# Mutating a nanobody against a Talaromyces DUF7907 protein

The target is a DUF7907 domain-containing protein from Talaromyces, possibly one domain of it.

Target sequence: MRFTLASAASVLAFAASASAATQKSYLQASPDEYLSASIAIDGFTHYALLTDAKSATPAIVTATGGEVQVDLSALSGQGVTGLLTLEDKEGFSGLKHAIFGNPAVVTATSGFDLAGPADDETLTLQRTTFHGWYACSAGVGVKQLYWSDWANYNGSAPTTCEKVTLTRVWL

Starting nanobody, numbered sequentially rather than by an antibody scheme: QVQLQESGGGLVQAGGSLRLSCAASGNTDGIDYYGWYRQAPGKEREFVAGIIRRYTAYADSVKGRFTISRDNAKNTVYLQMNSLKPEDTAVYYCAARKKGSRDFYWGQGTQVTVSS

Folding the sequences together gives this model.
């Protein structure tokens, strides 16, 4: 019975799909630092921060367009999605802001990809002006995430900033 | 250059109401965002309410009591504050931002004092 074999495969696929669908992914810079969203700076946009896992914001990278989308439900109400947007204007010490914005008021940065081994995928962007992520101290126990359009910025980074990578993790 | 002028602050008893106004003048072309922020003594300035086009947003502490609105023809934004509490005491600042920018223009602030 050809349909009976398909039913057995569907049961196995359902169990695997259900398990994967219930996990949330996050982006991690270090063992204690996860990508998260600030309190809204204007009610619609949030700075990208690095916080502990308790305050981390679930994030995905879309298959089409390569957009990073975050779940702002804890900050902005149920079903609210933030779009990662790399701003071109200087934010701090020659670095530029990364924000999560309401889709009604921002355009997502596209072209992000997850690269590397299945258990160590890093967030990359194939854009000639993108030269990495930087974490800078922003206050008590919190760092803010910036990006650089300058390939040699790391050699000029202030001591309060460090170059970081963002790695997908499942929690 | 944009200039923002707040008005309507003052002293009011708890449970009362105030309406703040913020008039924008100068080179106002391209302003897409108006917001209200407040700063109590010894505290950091905090977001109160914001408006971009038809979309409004509020801090949790003021939802249901405060209403932001704008008059595009007058380049003016308003904050209607009802059911005021002593913890609403602060200097209230108007902010504006042009589309595509993170830089705010700020007003000078207006004092709101809510007595018991």
């Amino acid at each position: 019975m050809r349909f009976t074999l398909a039913s057995a495969a569907s049961v196995l696929a359902f169990a695997a799909s259900a398990s994967a669908a219930t996990q949330k992914s996050y982006l991690q810079a270090s063992p204690d630092e996860y990508l998260s969203a600030s309190i809204a700076i204007d009610g619609f946009t949030h700075y990208a921060l690095l916080t502990d896992a308790k305050s981390a914001t679930p994030a995905i990278v879309t298959a089409t367009g390569g957009e990073v989308q975050v779940d702002l439900s804890a900050l902005s109400g149920q079903g609210v999605t933030g779009l990662l947007t790399l701003e071109d204007k200087e934010g701090f010490s020659g670095l530029k802001h990364a924000i999560f914005g309401n889709p009604a008021v921002v355009t997502a940065t596209s072209g992000f990809d997850l690269a590397g081994p299945a258990d160590d995928e890093t967030l990359t962007l194939q854009r000639t002006t993108f030269h990495g992520w930087y974490a800078c101290s922003a206050g008590v126990g919190v760092k803010q995430l910036y990006w650089s359009d300058w390939a040699n910025y790391n050699g000029s980074a202030p001591t309060t900033c460090e170059k970081v990578t963002l790695t997908r993790v499942w929690l | 250059q944009v200039q923002l002028q707040e008005s309507g602050g003052g002293l009011v008893q708890a449970g009362g109401s105030l309406r703040l106004s913020c008039a924008a003048s100068g080179n106002t072309d391209g302003i897409d965002y108006y917001g209200w922020y407040r700063q109590a003594p010894g505290k950091e300035r905090e977001f109160v309410a914001g408006i971009i086009r038809r979309y409004t947003a509020y801090a949790d502490s003021v939802k249901g009591r405060f209403t932001i609105s704008r008059d595009n023809a007058k380049n003016t934004v308003y904050l209607q504050m009802n059911s005021l509490k002593p913890e609403d005491t602060a200097v209230y600042y108007c902010a504006a931002r042009k589309k595509g920018s993170r830089d705010f223009y700020w007003g000078q602030g207006t004092q709101v004092t809510v007595s018991s």

All structures and effects on binding here are computed, not measured, and reflect how a structure prediction model judges the interface.

Step 1. What does Asp103Ser, in the binder's CDR3, do to the starting design? Prediction: the modelled interface deteriorates. Asp103 forms a salt bridge with target Lys89, whereas the short, neutral serine makes no lasting contact. Binder Tyr33 also loses its hydrogen bond to the backbone of target Asp42. The starting design is kept.

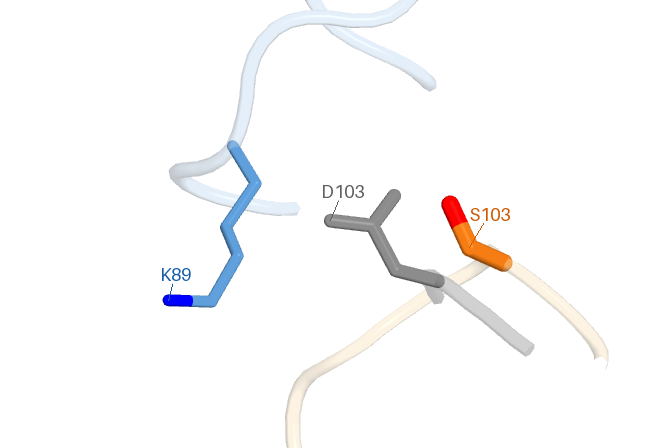
Asp103Ser near target Lys89, with the old side chain gray, the new one orange and target residues blue. In every panel, a dashed line is a polar contact in that particular model; the text counts only contacts that most of the models share.

Step 2. How does Gly50Lys, in CDR2, fare? Prediction: it ranks far lower. Gly50 only grazes target Asp42 and Phe44, and the lysine variant cannot be placed on the target with confidence. A charge pair with Asp42 might look attractive, but there is probably too little room for the side chain.

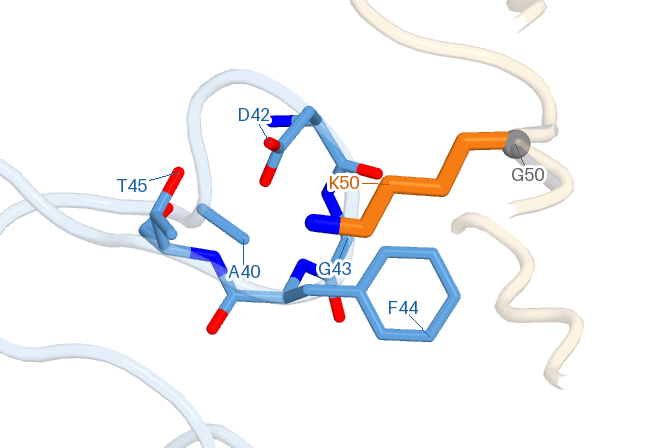
Gly50Lys overlaid on the earlier pose, near target Asp42, Gly43 and Phe44.

Step 3. What follows from Tyr33Lys, in CDR1? Prediction: the modelled interface deteriorates sharply. Tyr33 lies against target Asp42 and Phe44 and hydrogen-bonds to the Asp42 backbone. With lysine, no reliable binding arrangement emerges, suggesting that a flexible, charged chain cannot replace the ring.

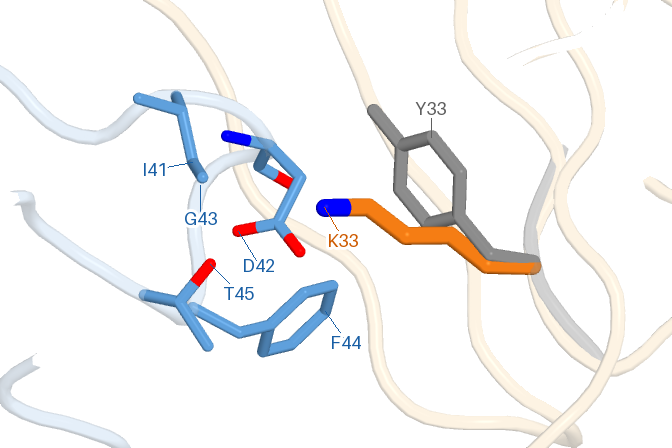
Tyr33Lys overlaid on the earlier pose, beside the target stretch from Ile41 to Thr45.

Step 4. And Tyr33Asn, at the same position? Prediction: this is very harmful too, and the pose is again uncertain. Asparagine can form hydrogen bonds, but it likely lacks the reach and surface that tyrosine brings to target Asp42 and Phe44.

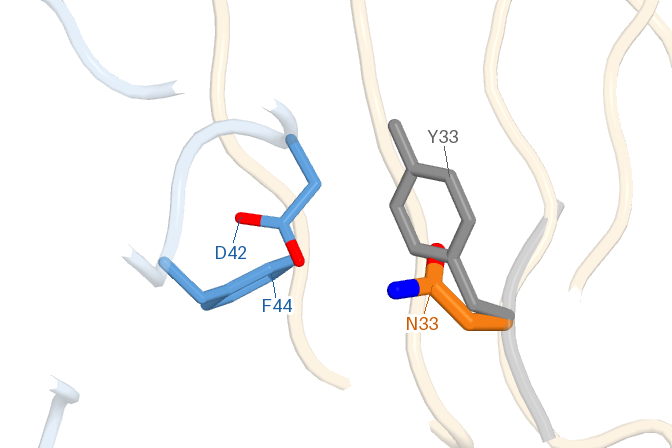
Tyr33Asn overlaid on the earlier pose, with target Asp42 and Phe44.

Step 5. Where does Ile52Ala, in CDR2, rank? Prediction: far below the starting design. Ile52 rests against target Phe44 and Val105, a hydrophobic pair. The alanine variant has no dependable pose, plausibly because a lone methyl group leaves that patch uncovered.

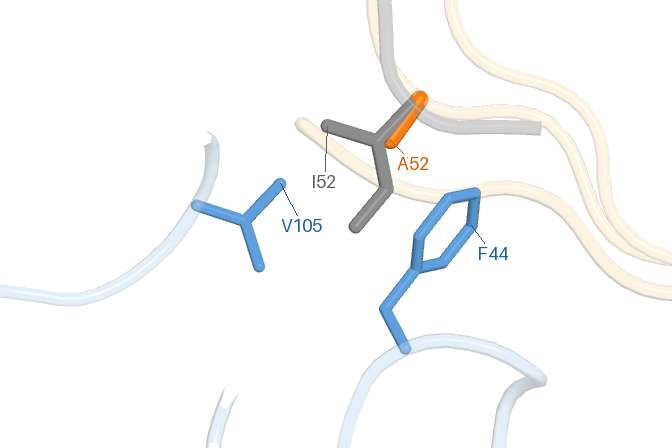
Ile52Ala overlaid on the earlier pose, with target Phe44 and Val105.

Step 6. What is the effect of Ile51His, next door in CDR2? Prediction: it is harmful, and the variant's placement is doubtful. Ile51 only brushes target Phe44, so direct contacts explain little. It may instead support the binder's own structure beneath CDR2.

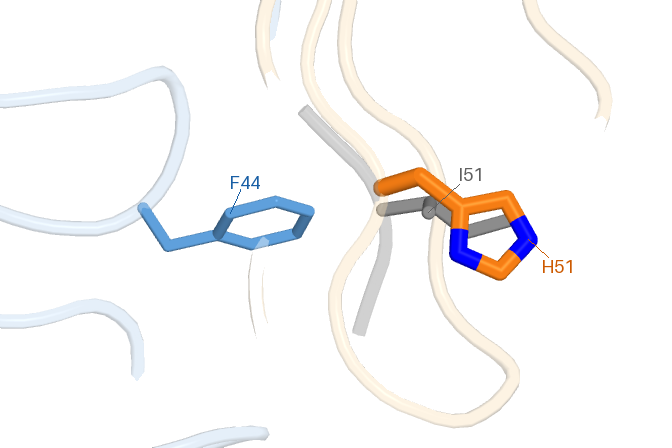
Ile51His near target Phe44.

Step 7. How does Gly100Ser, in CDR3, compare? Prediction: the modelled interface improves. Gly100 has no lasting target contact, and serine just grazes target Lys89. Elsewhere, the backbone of binder Lys99 gains a hydrogen bond to Lys89, and binder Tyr55 now meets target Val105, although binder Arg102 comes near the like charge of Lys89. Replacing a flexible glycine may settle the loop into a useful shape. This becomes the best design so far and the basis for what follows.

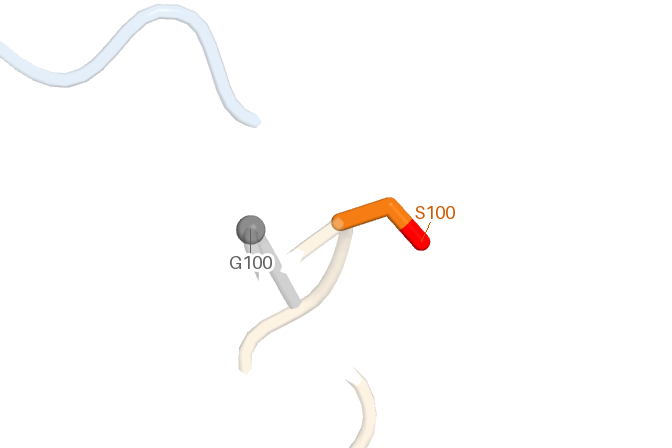
Gly100Ser with the old binder overlaid on the new pose, and no target residue close enough to draw.

Step 8. With Ser100 in place, what does Arg102Lys do in CDR3? Prediction: it ranks far below the best design so far. Arg102 forms salt bridges with target Asp42 and Glu87, hydrogen-bonds to target Thr45, and lies against Thr45 and target His97. Lysine manages only a glancing contact with target Glu90. Positive charge alone seems insufficient, since arginine's broad, flat tip can engage several partners at once.

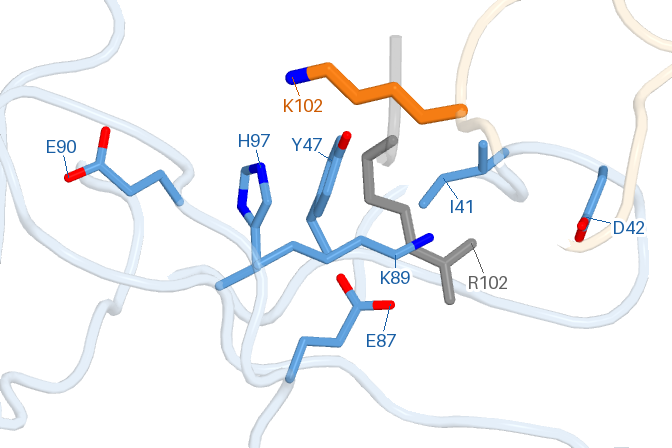
Arg102Lys among target residues including Asp42, Glu87, Lys89, Glu90 and His97.

Step 9. What comes of Arg97His, also in CDR3? Prediction: the modelled interface deteriorates greatly. Arg97 presses against target Asp42 and forms a salt bridge with it, while the histidine variant finds no convincing pose. Shorter and mostly neutral, histidine is probably a poor partner for that carboxylate.

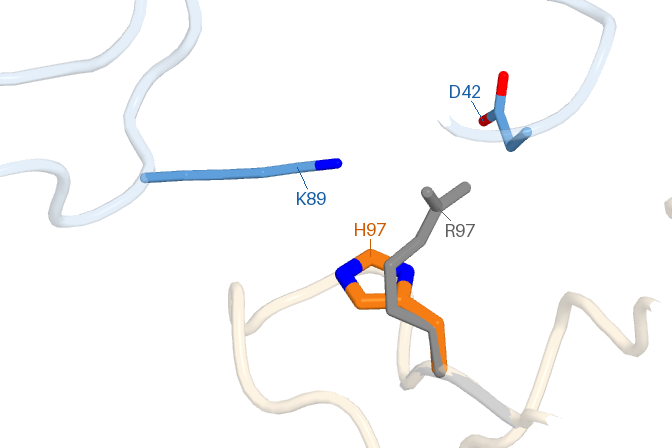
Arg97His overlaid on the earlier pose, with target Asp42 and Lys89.

Step 10. How does Ile52Glu fare in CDR2? Prediction: it is very harmful. In the best design so far, Ile52 sits against target Phe44, and with glutamate the pose becomes unreliable. A negative charge likely suits neither that nonpolar ring nor nearby target Asp42.

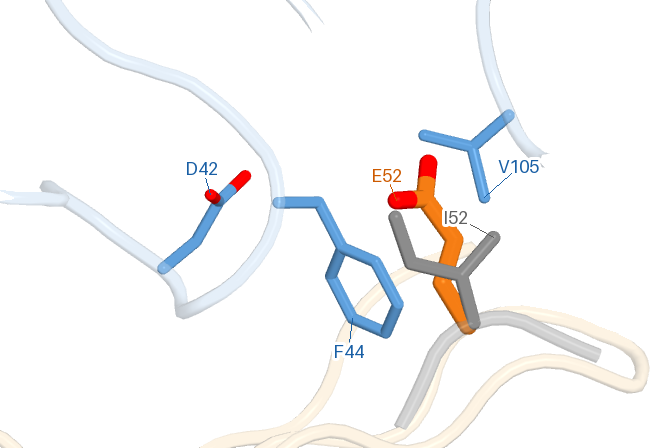
Ile52Glu overlaid on the earlier pose, with target Asp42, Phe44 and Val105.

Step 11. What about Gly50Met, in CDR2? Prediction: it ranks much lower, with no trustworthy placement. Methionine is uncharged, yet it fares as lysine does. That points to size as the problem where glycine skims target Asp42 and Phe44.

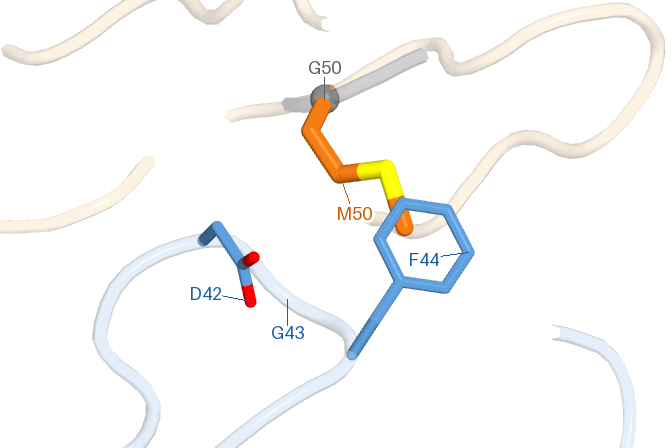
Gly50Met overlaid on the earlier pose, with target Asp42, Gly43 and Phe44.

Step 12. What does Arg102Ile do in CDR3? Prediction: the modelled interface deteriorates severely. Isoleucine leans on target Lys89 but keeps none of arginine's contacts with target Asp42, Glu87, Thr45 or His97. Removing the like charge beside Lys89 apparently cannot make up for losing that polar network.

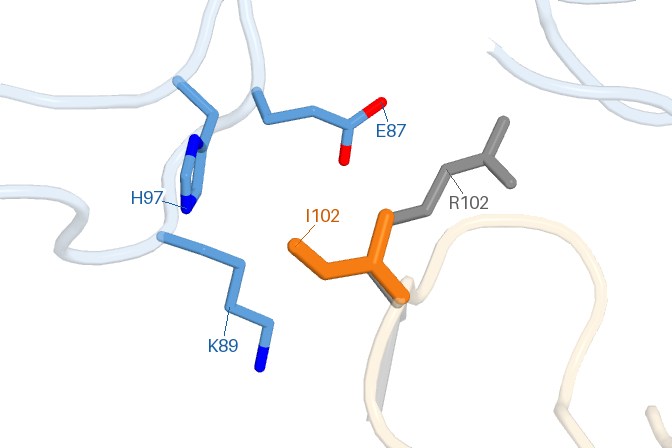
Arg102Ile with the old binder overlaid on the new pose, near target Glu87, Lys89 and His97.

Step 13. Where does Ile51Trp, in CDR2, rank? Prediction: far lower. Tryptophan, like isoleucine, makes only slight contact with target Phe44, so the contacts do not explain the drop. Together with the histidine result, it suggests that rings fit poorly in this part of the binder.

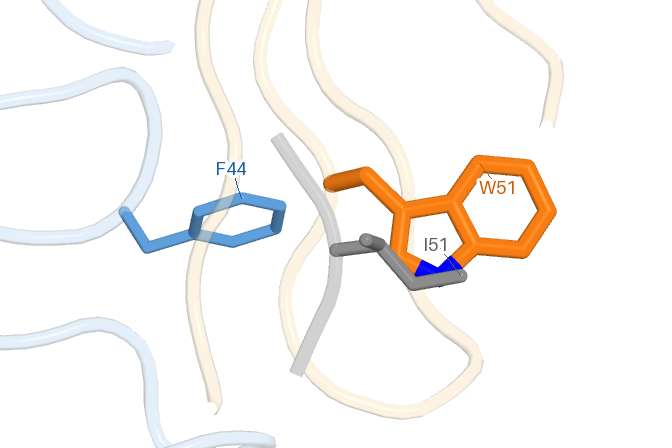
Ile51Trp near target Phe44.

Step 14. What follows from Tyr33Thr, in CDR1? Prediction: it is strongly harmful and leaves the pose in doubt. Threonine retains a hydroxyl, but probably holds it too far from the backbone of target Asp42 and offers little surface to target Phe44. Like lysine and asparagine, it lacks the aromatic ring.

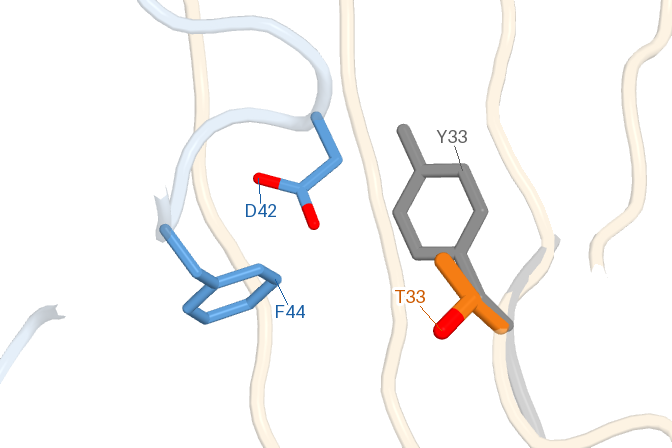
Tyr33Thr overlaid on the earlier pose, with target Asp42 and Phe44.

Step 15. How does Phe104Gly, in CDR3, compare? Prediction: the modelled interface deteriorates sharply. Phe104 makes a hydrophobic contact with target Ile41, which glycine cannot keep, and the binder shifts. Binder Lys99 loses its backbone hydrogen bond to target Lys89, and binder Arg102 loses its salt bridge to target Asp42 and hydrogen bond to target Thr45. The ring may therefore help position the whole loop.

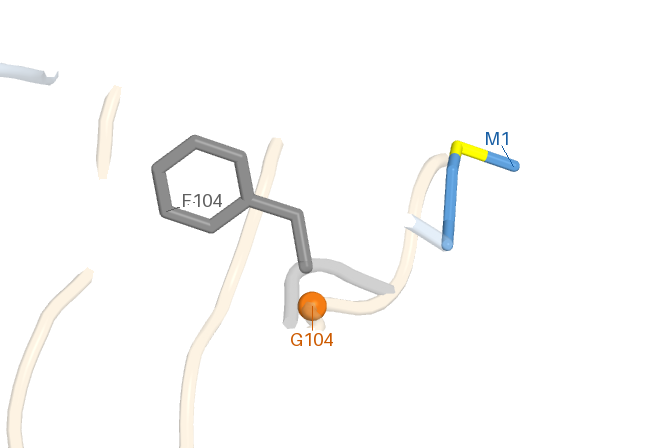
Phe104Gly with the old binder overlaid on the new pose, and target Met1 drawn.

Step 16. What is the effect of Ser101Glu, in CDR3? Prediction: it ranks lower. Both side chains only graze target Lys89, so no salt bridge is gained. Meanwhile, binder Arg102 loses its bonds to target Asp42, Glu87 and Thr45, and binder Arg97 comes close to the like charge of Lys89. The added acid may draw its arginine neighbour away from the target.

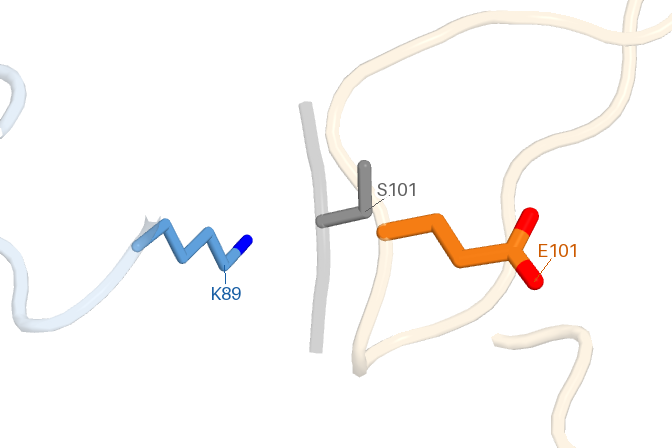
Ser101Glu near target Lys89.

Step 17. What does Ile52Met do in CDR2? Prediction: it is helpful. Where isoleucine now contacts only target Phe44, methionine covers both Phe44 and target Val105. Binder Arg53 gains a hydrogen bond to the Val105 backbone, and binder Arg102 adds contact with target Ile99. A long, flexible, nonpolar chain seems to fill this patch as alanine and glutamate cannot. The mutation joins Gly100Ser in the best design so far.

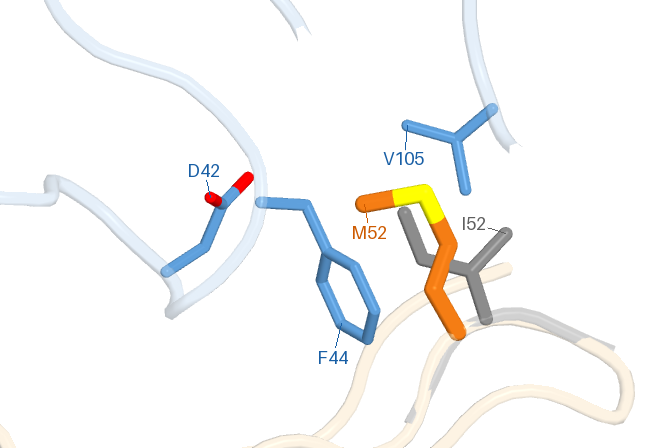
Ile52Met with target Asp42, Phe44 and Val105.

Step 18. On that background, how does Gly50Ser fare in CDR2? Prediction: the modelled interface deteriorates. Serine turns glycine's faint contact into a hydrogen bond with the backbone of target Asp42, but binder Phe104 loses its hold on target Ile41. Even a small side chain appears to crowd this spot, though less than lysine or methionine. Glycine stays.

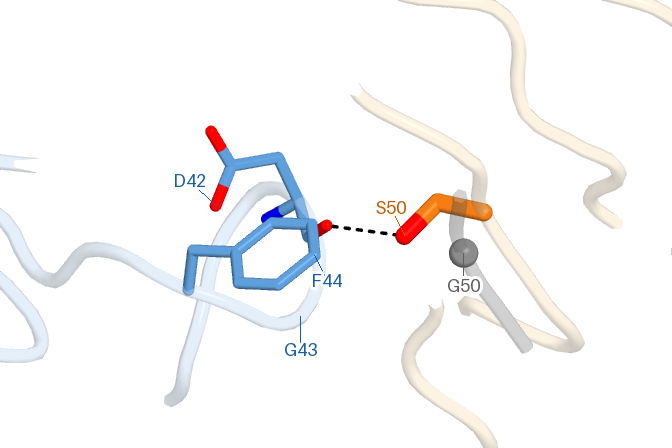
Gly50Ser with target Asp42, Gly43 and Phe44.

The best design overall is Ile52Met/Gly100Ser, which ranks far higher than the start and has a confidently predicted interface.

Final sequence: QVQLQESGGGLVQAGGSLRLSCAASGNTDGIDYYGWYRQAPGKEREFVAGIMRRYTAYADSVKGRFTISRDNAKNTVYLQMNSLKPEDTAVYYCAARKKSSRDFYWGQGTQVTVSS

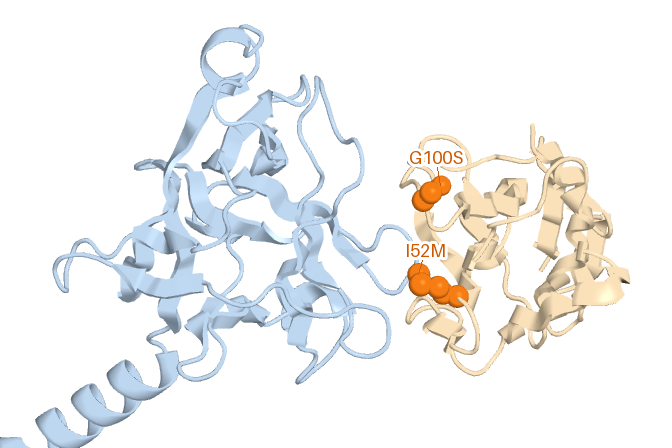
The final complex, with the target pale blue, the binder pale orange and the side chains that differ from the start as orange spheres.

The predictions favor a binder that surrounds the target loop from Ile41 to Phe44. At target Asp42, they favor arginines at binder positions 97 and 102, the latter also reaching target Glu87 and Thr45, and the ring and hydrogen bond of binder Tyr33. The target's nonpolar residues call for substantial hydrophobic partners: binder Met52 on Phe44 and Val105, and binder Phe104 on Ile41. Near target Lys89, binder Ser100 and Asp103 are preferred, although Asp103 shows no steady contact in the final model. Binder Tyr37, Phe47, Arg53, Tyr55 and Ala57 also contact the target, but their importance is untested.

In the binder, the predictions argue against adding a side chain at Gly50, a ring at 51, a tiny or acidic residue at 52 or an acid at 101. They also disfavor removing the rings at 33 and 104 or replacing Arg97 or Arg102, even with another basic residue.